# Mutating a minibinder against holo-[acyl-carrier-protein] synthase

The target is holo-[acyl-carrier-protein] synthase from Myxococcales.

Target sequence: MLIAVGHDLQLVAELAGRDDLREPDVIFTAAECERIARSADPLRSLAGAFAAKEALFKALPAIDGAFWTDMELVHDRRGAPSLRLQGALAERFERAGWRALLSISHSGDYASAVVIVDGEAPVGAP

Starting binder: RALRLQMFLSLAMNKLARLIKKAKKKGKTDPMTEEDAEEALEEIMEENDDPDEAERGIIKFVIAVKKQN

Folding the sequences together gives this model.
Amino acid sequence: MLIAVGHDLQLVAELAGRDDLREPDVIFTAAECERIARSADPLRSLAGAFAAKEALFKALPAIDGAFWTDMELVHDRRGAPSLRLQGALAERFERAGWRALLSISHSGDYASAVVIVDGEAPVGAP
Amino acid sequence: RALRLQMFLSLAMNKLARLIKKAKKKGKTDPMTEEDAEEALEEIMEENDDPDEAERGIIKFVIAVKKQN
């Protein structure tokens, strides 16, 4: 069952000079920061990762005890991105029977991310 | 715009609460309280009409607190 959807569109150039986003274990895990830094286009990679996290929070705002590194953007051996959930966010998803699905795309000056939350409807869902 | 900034504020407070707890566990003298953190975030919001600048201020504050540990 579709629970929620979130979308974010991020102008890549807007993140230039955002050294605050590059501090490990604040917005992004150290592993995410390392992967972004070693990518062929770090700024575009940063924009995609930022859009992915924003998309999830737009789908499910205000989760108790969660913070940015409860989401980790990971890639499989073929480079396909997904969100690994941790901490309070993972506990919420497990209790609810939810999973997050992610798609990232880049076009021109923008990165775009869509997150679908799929699973069981919560009690009292609208 | 308002929803995004509220999400940043909420997530920042959660992170700051974790950092405050960690500093207390380390036995730091005169550690920041959660009330101190809330006041600082409110000040950042009041000082920055531009939501993007408020967001940057929030993140920089979290970084500064993290580095104090």

All structures and binding effects described here are computed predictions, not measurements.

## I59->R and I63->E

Do these mutations sacrifice predicted binding strength?

Result: Yes, severely. In the starting binder's helix 3, I59 rests against target D20 and I27, and I63 against target D20, E23 and V26. The variant cannot be placed reliably, which suggests this partly nonpolar patch tolerates charges poorly. The starting binder remains the template, the best design so far.

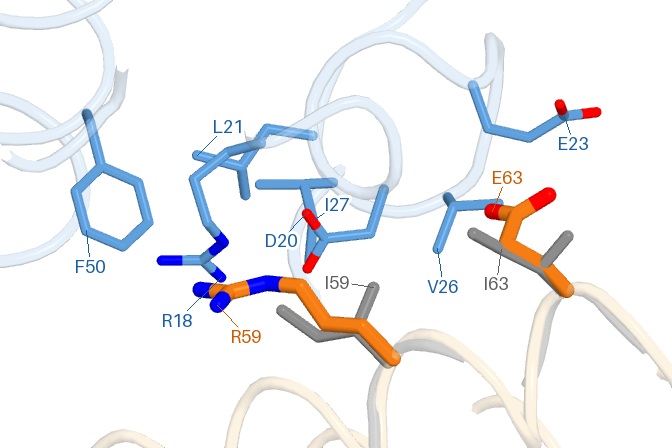
I59->R and I63->E overlaid on the template's pose, with old side chains gray, new ones orange and target residues, including D20, E23, V26 and I27, blue. Only one of the repeated predictions is pictured each time, with dashes for its possible hydrogen bonds; the discussion ignores those that don't recur across predictions.

## M7->R and D52->Q

After these mutations, does predicted binding go down?

Result: No, it goes up. In helix 1, R7 keeps methionine's contact with target F57 and adds a salt bridge to target E54. In helix 3, Q52 hydrogen-bonds to target E14 and R18, where aspartate had no lasting partner. Either could explain the gain, and both enter the template.

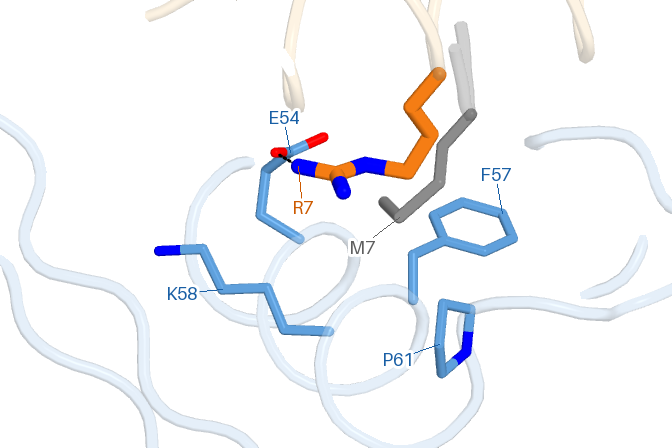
M7->R beside target E54, F57 and K58.

## R18->K and R56->K

Is predicted binding up, down or flat with these lysines?

Result: Flat. Binder position 18 loses its hydrogen bond to the target's G65 backbone and its salt bridge to D70. Position 56 trades a salt bridge with target D19 for packing against target R18. Those polar links appear dispensable, and the template stays.

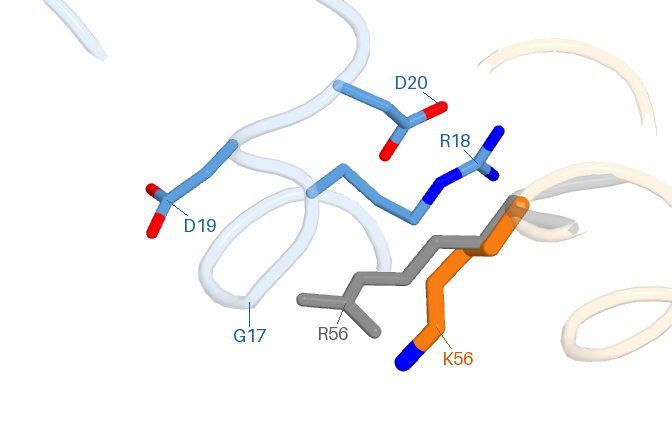
R56->K near target R18, D19 and D20.

## L11->P, K22->E and R56->K

Do these mutations strengthen or weaken the modelled complex?

Result: They strengthen it. P11 touches target F57, F67 and W68, as leucine did, while E22 stays off the interface. K56 leaves target D19 and D20 for R18, and binder N14 gains contact with target F67. Proline usually strains a helix, and the contacts do not clearly explain the gain. All three carry forward.

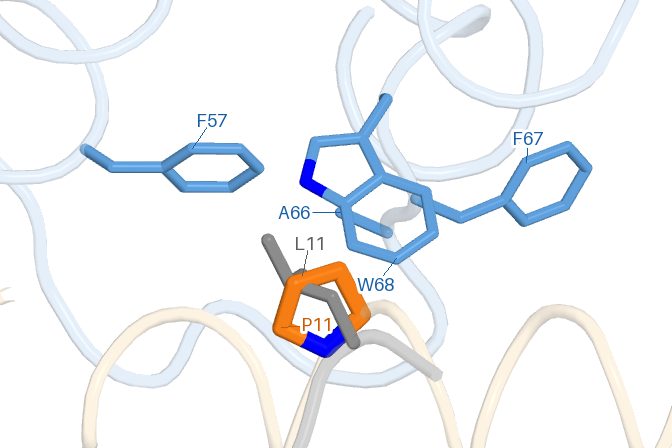
L11->P among target F57, F67 and W68.

## Q52->E and I59->K

Which direction does predicted binding move with this pair?

Result: Sharply downward, with no dependable bound structure. In the template, Q52 hydrogen-bonds to the target's E14 backbone and I59 lies against target D20 and I27. Glutamate may be repelled by E14, and lysine may be costly to bury. Neither is kept.

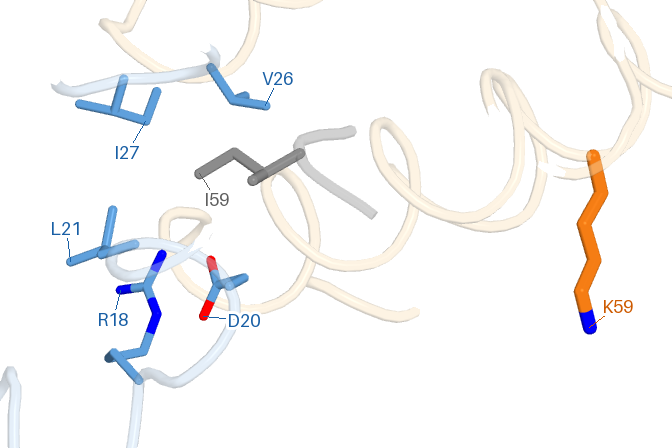
I59->K overlaid on the template's pose, near target D20, V26 and I27.

## R4->A, F8->R and A12->G

Is predicted strength sacrificed by these helix 1 mutations?

Result: Yes, heavily, and the variant's placement is uncertain. The template's R4 hydrogen-bonds to target Q10, F8 nestles against target F50 and W68, and A12 also meets W68. The mutations plausibly strip away that packing, while glycine may loosen the helix. The template stands.

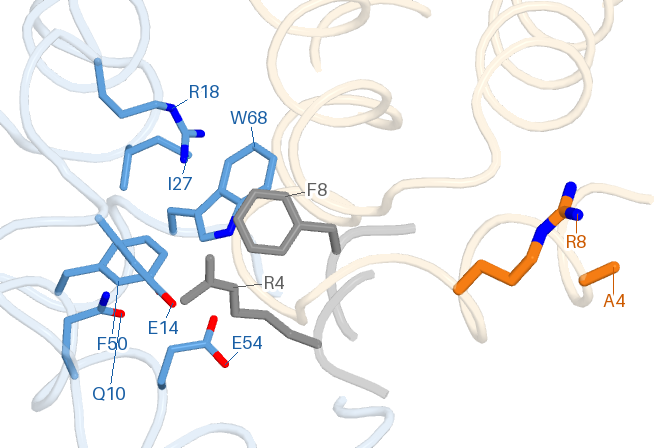
R4->A and F8->R overlaid on the template's pose, near target Q10, F50, E54 and W68.

## R4->Q, N14->D and K60->Y

With these mutations, is binding expected to fall?

Result: Yes, a long way. In the template, R4 meets target Q10, F50 and E54, N14 hydrogen-bonds to the target's A66 backbone, and K60 only grazes target D20. Aspartate lacks asparagine's hydrogen-bond donor, which may matter, but without a trustworthy pose the cause stays open. None is adopted.

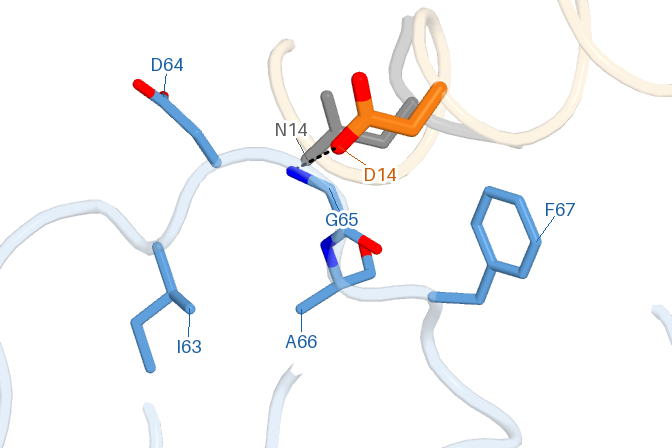
N14->D beside target G65, A66 and F67.

## R7->Y and K66->Y

Up, down or flat: where is predicted binding with these tyrosines?

Result: Far down, with no convincing bound arrangement. The template has salt bridges from R7 to target E54 and from K66, in helix 3, to target E23. Neutral, bulky tyrosine can form neither, a likely contributor. The template is unchanged.

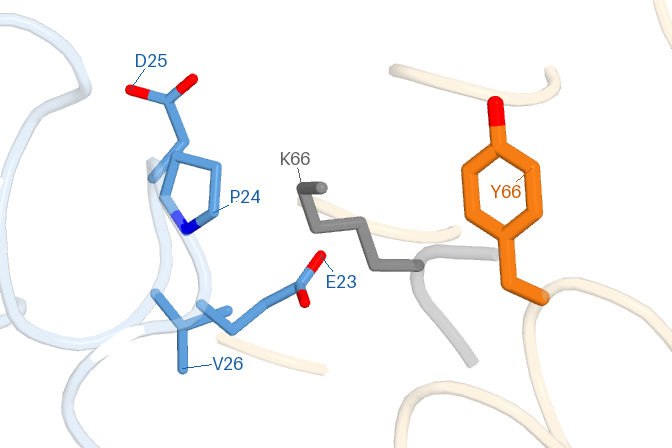
K66->Y overlaid on the template's pose, near target E23 and D25.

## P11->I and N14->T

Is the modelled complex strengthened or weakened by this pair?

Result: Weakened. I11 keeps proline's aromatic partners, but T14 loses asparagine's packing and backbone hydrogen bond with target A66. That makes position 14 the likelier cause, though it is not changed alone. Both mutations are dropped.

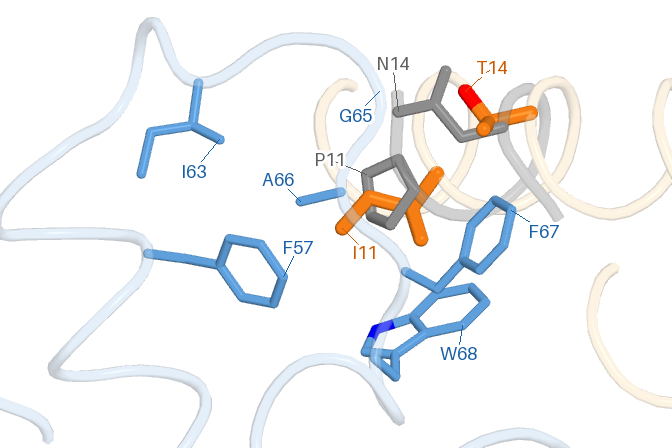
P11->I and N14->T near target F57, A66, F67 and W68.

## K15->L and D36->E

Which way do these mutations move predicted binding?

Result: Nowhere; it stays about level. In helix 1, L15 gives up lysine's hydrogen bond to the target's D25 backbone, keeps F67 and gains V26 and W68, perhaps an even trade. Position 36, in helix 2, remains off the interface. The template stays.

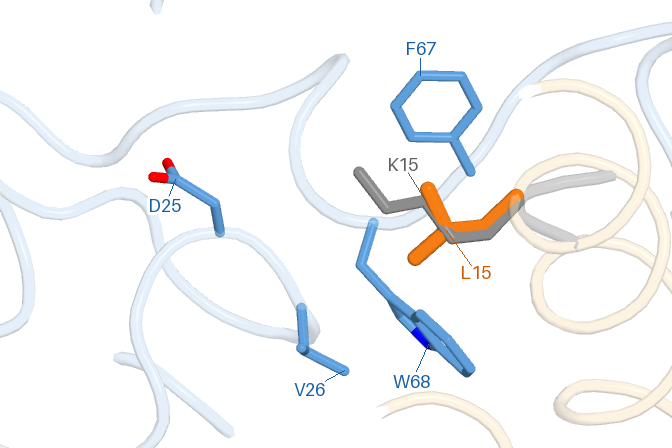
K15->L among target D25, V26, F67 and W68.

## A2->S and K15->L

Does this pairing cost predicted binding strength?

Result: No, strength improves. L15 again trades target D25 for nonpolar packing, while S2, in a loop, has no stable target partner. Binder R4 gains a salt bridge to target E14, and binder K66 loses its bridge to target E23. Since K15->L brings no gain alongside D36->E, leucine alone cannot take the credit. Both join the template.

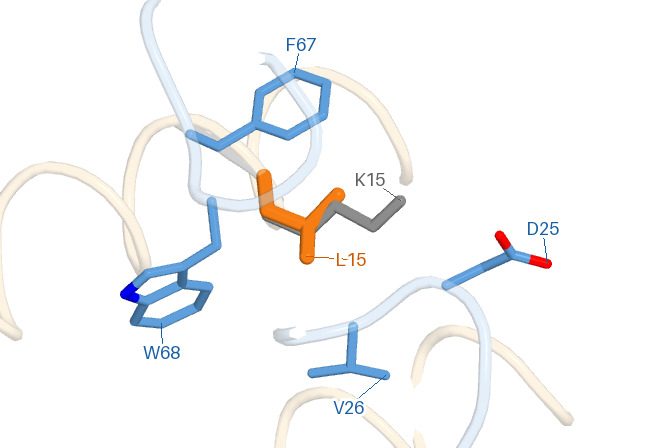
K15->L beside target D25, V26, F67 and W68.

## A17->T and I59->L

After these mutations, does computed binding drop?

Result: No, it stays about level. Binder position 17 makes no lasting contact either way. L59 retains target D20 and I27 and also reaches W68, so a similar nonpolar side chain seems tolerated. The template is retained.

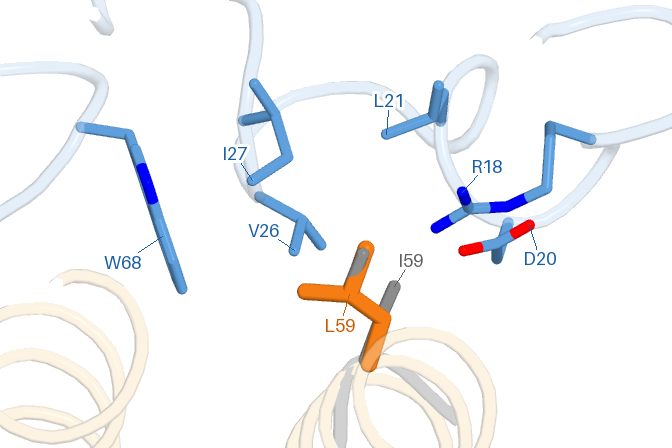
I59->L near target D20, I27 and W68.

## R7->E, P11->V and K66->R

Is predicted binding up, down or flat after these three?

Result: Far down. E7 replaces the salt bridge to target E54 with neighbouring negative charges, the most evident liability. V11 keeps the aromatic contacts, and R66 gains a salt bridge to target E23 and a hydrogen bond to the D25 backbone, apparently too little to compensate. None carries forward.

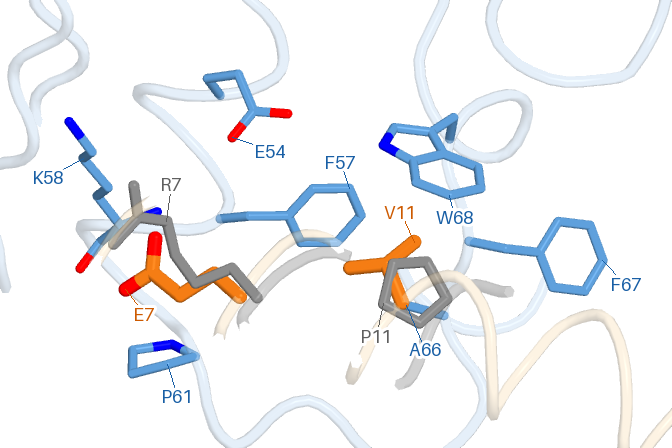
R7->E and P11->V near target E54, F57, F67 and W68.

## R18->K and I59->L

Does this combination strengthen or weaken the predicted complex?

Result: It weakens it. Binder K18 still touches target F67, and L59 again adds target W68. Elsewhere, binder R4 loses its salt bridge to target E14, and binder F8 loses target F50. Each mutation appears earlier in a level variant, so neither is clearly responsible. The template holds.

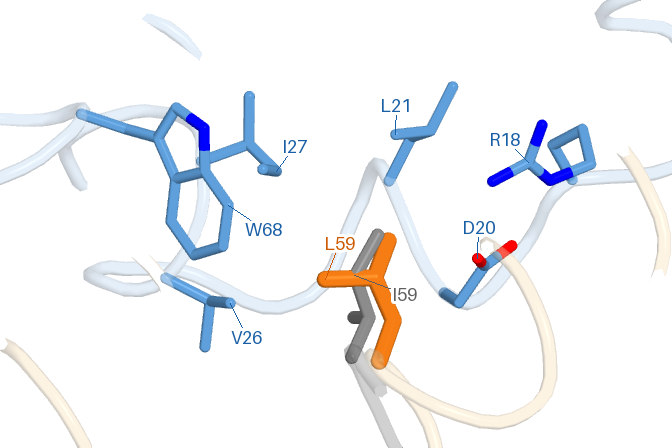
I59->L beside target D20, V26, I27 and W68.

## L9->A, Q52->F and K56->I

In which direction does computed binding shift with these mutations?

Result: Downward. F52 leans on target E14 and R18 but loses glutamine's hydrogen bond to the E14 backbone, and I56 loses contact with target D20. Binder position 9 stays off the interface. This charged patch may prefer polar partners, and the variant is set aside.

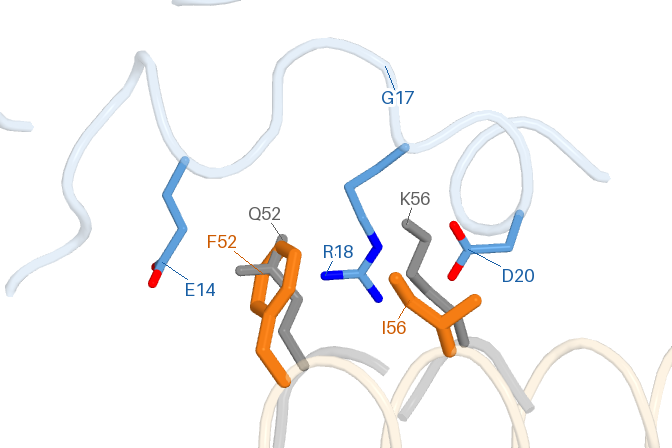
Q52->F and K56->I near target E14, R18 and D20.

## L9->A, P11->I and L41->I

Do these mutations give up predicted binding strength?

Result: No, it improves. I11 meets target F57, F67 and W68 as proline did, this time with binder N14 intact. Binder positions 9 and 41, in helices 1 and 2, make no steady contact before or after. Isoleucine may suit the helix better than proline, but the contacts do not settle the cause. All three enter the template.

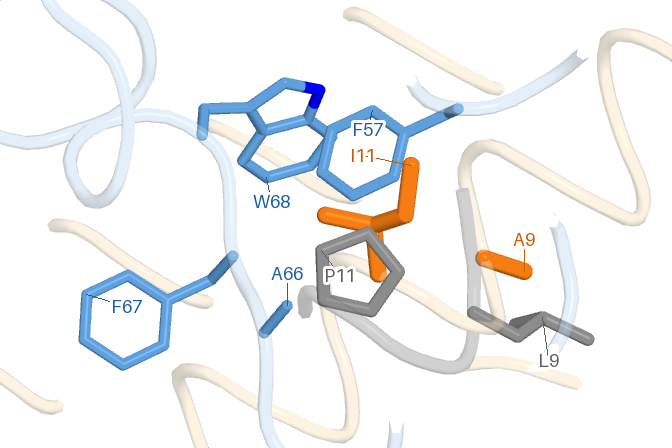
P11->I and L9->A with target F57, F67 and W68.

## I11->V, L15->F and K56->I

Following these mutations, does predicted binding decline?

Result: Yes, it declines. V11 and I56 keep their target partners, while F15 holds target F67 but loses V26. Valine may fill its site less fully, or phenylalanine may fit less well than leucine. The template is kept.

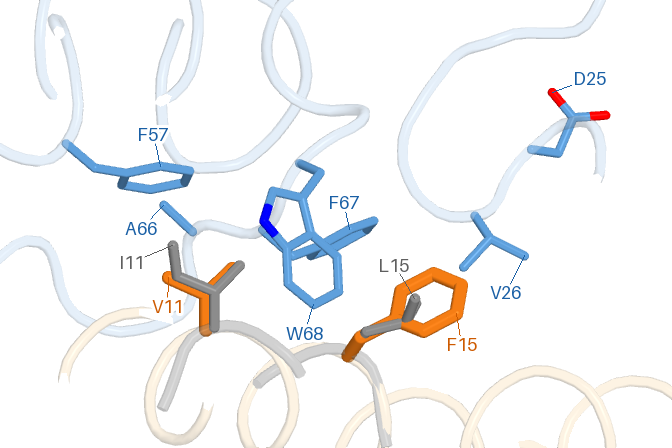
I11->V and L15->F near target V26, F57, F67 and W68.

## Which design comes out best?

The best design carries A2->S, M7->R, L9->A, L11->I, K15->L, K22->E, L41->I, D52->Q and R56->K. It is predicted to bind far better than the start, with a confidently modelled interface.

Final binder: RSLRLQRFASIAMNLLARLIKEAKKKGKTDPMTEEDAEEAIEEIMEENDDPQEAEKGIIKFVIAVKKQN

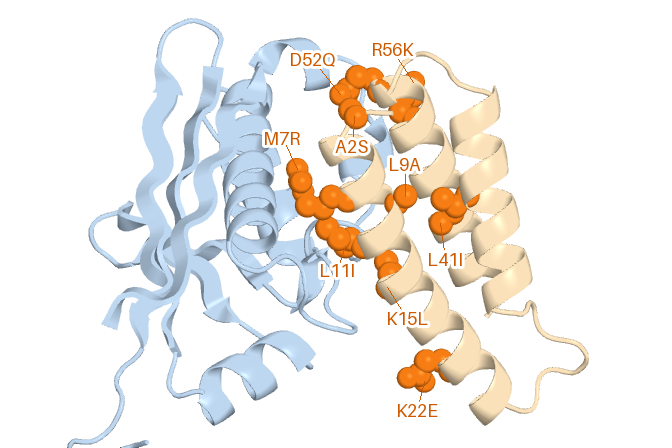
The final complex, with the target pale blue, the binder pale orange and side chains that differ from the start as orange spheres.

## What does this target want from a binder?

The predictions favor a nonpolar face on helix 1, where binder F8, I11, A12 and L15 cover target F50, F57, F67 and W68. Polar anchors flank it: R4 hydrogen-bonds to target Q10, R7 pairs with target E54, and N14 holds the target's A66 backbone.

On helix 3, they favor polar Q52 and K56 beside target R18 and D20, an aliphatic residue at 59 against target I27, I63 against target E23, and K66 reaching the target's D25 backbone.

They disfavor charges at binder positions 8, 59 and 63, glutamate or tyrosine at 7, replacing R4 or N14, valine at 11, and nonpolar residues at 52 and 56. Because every variant combines mutations, these preferences are inferences rather than isolated effects.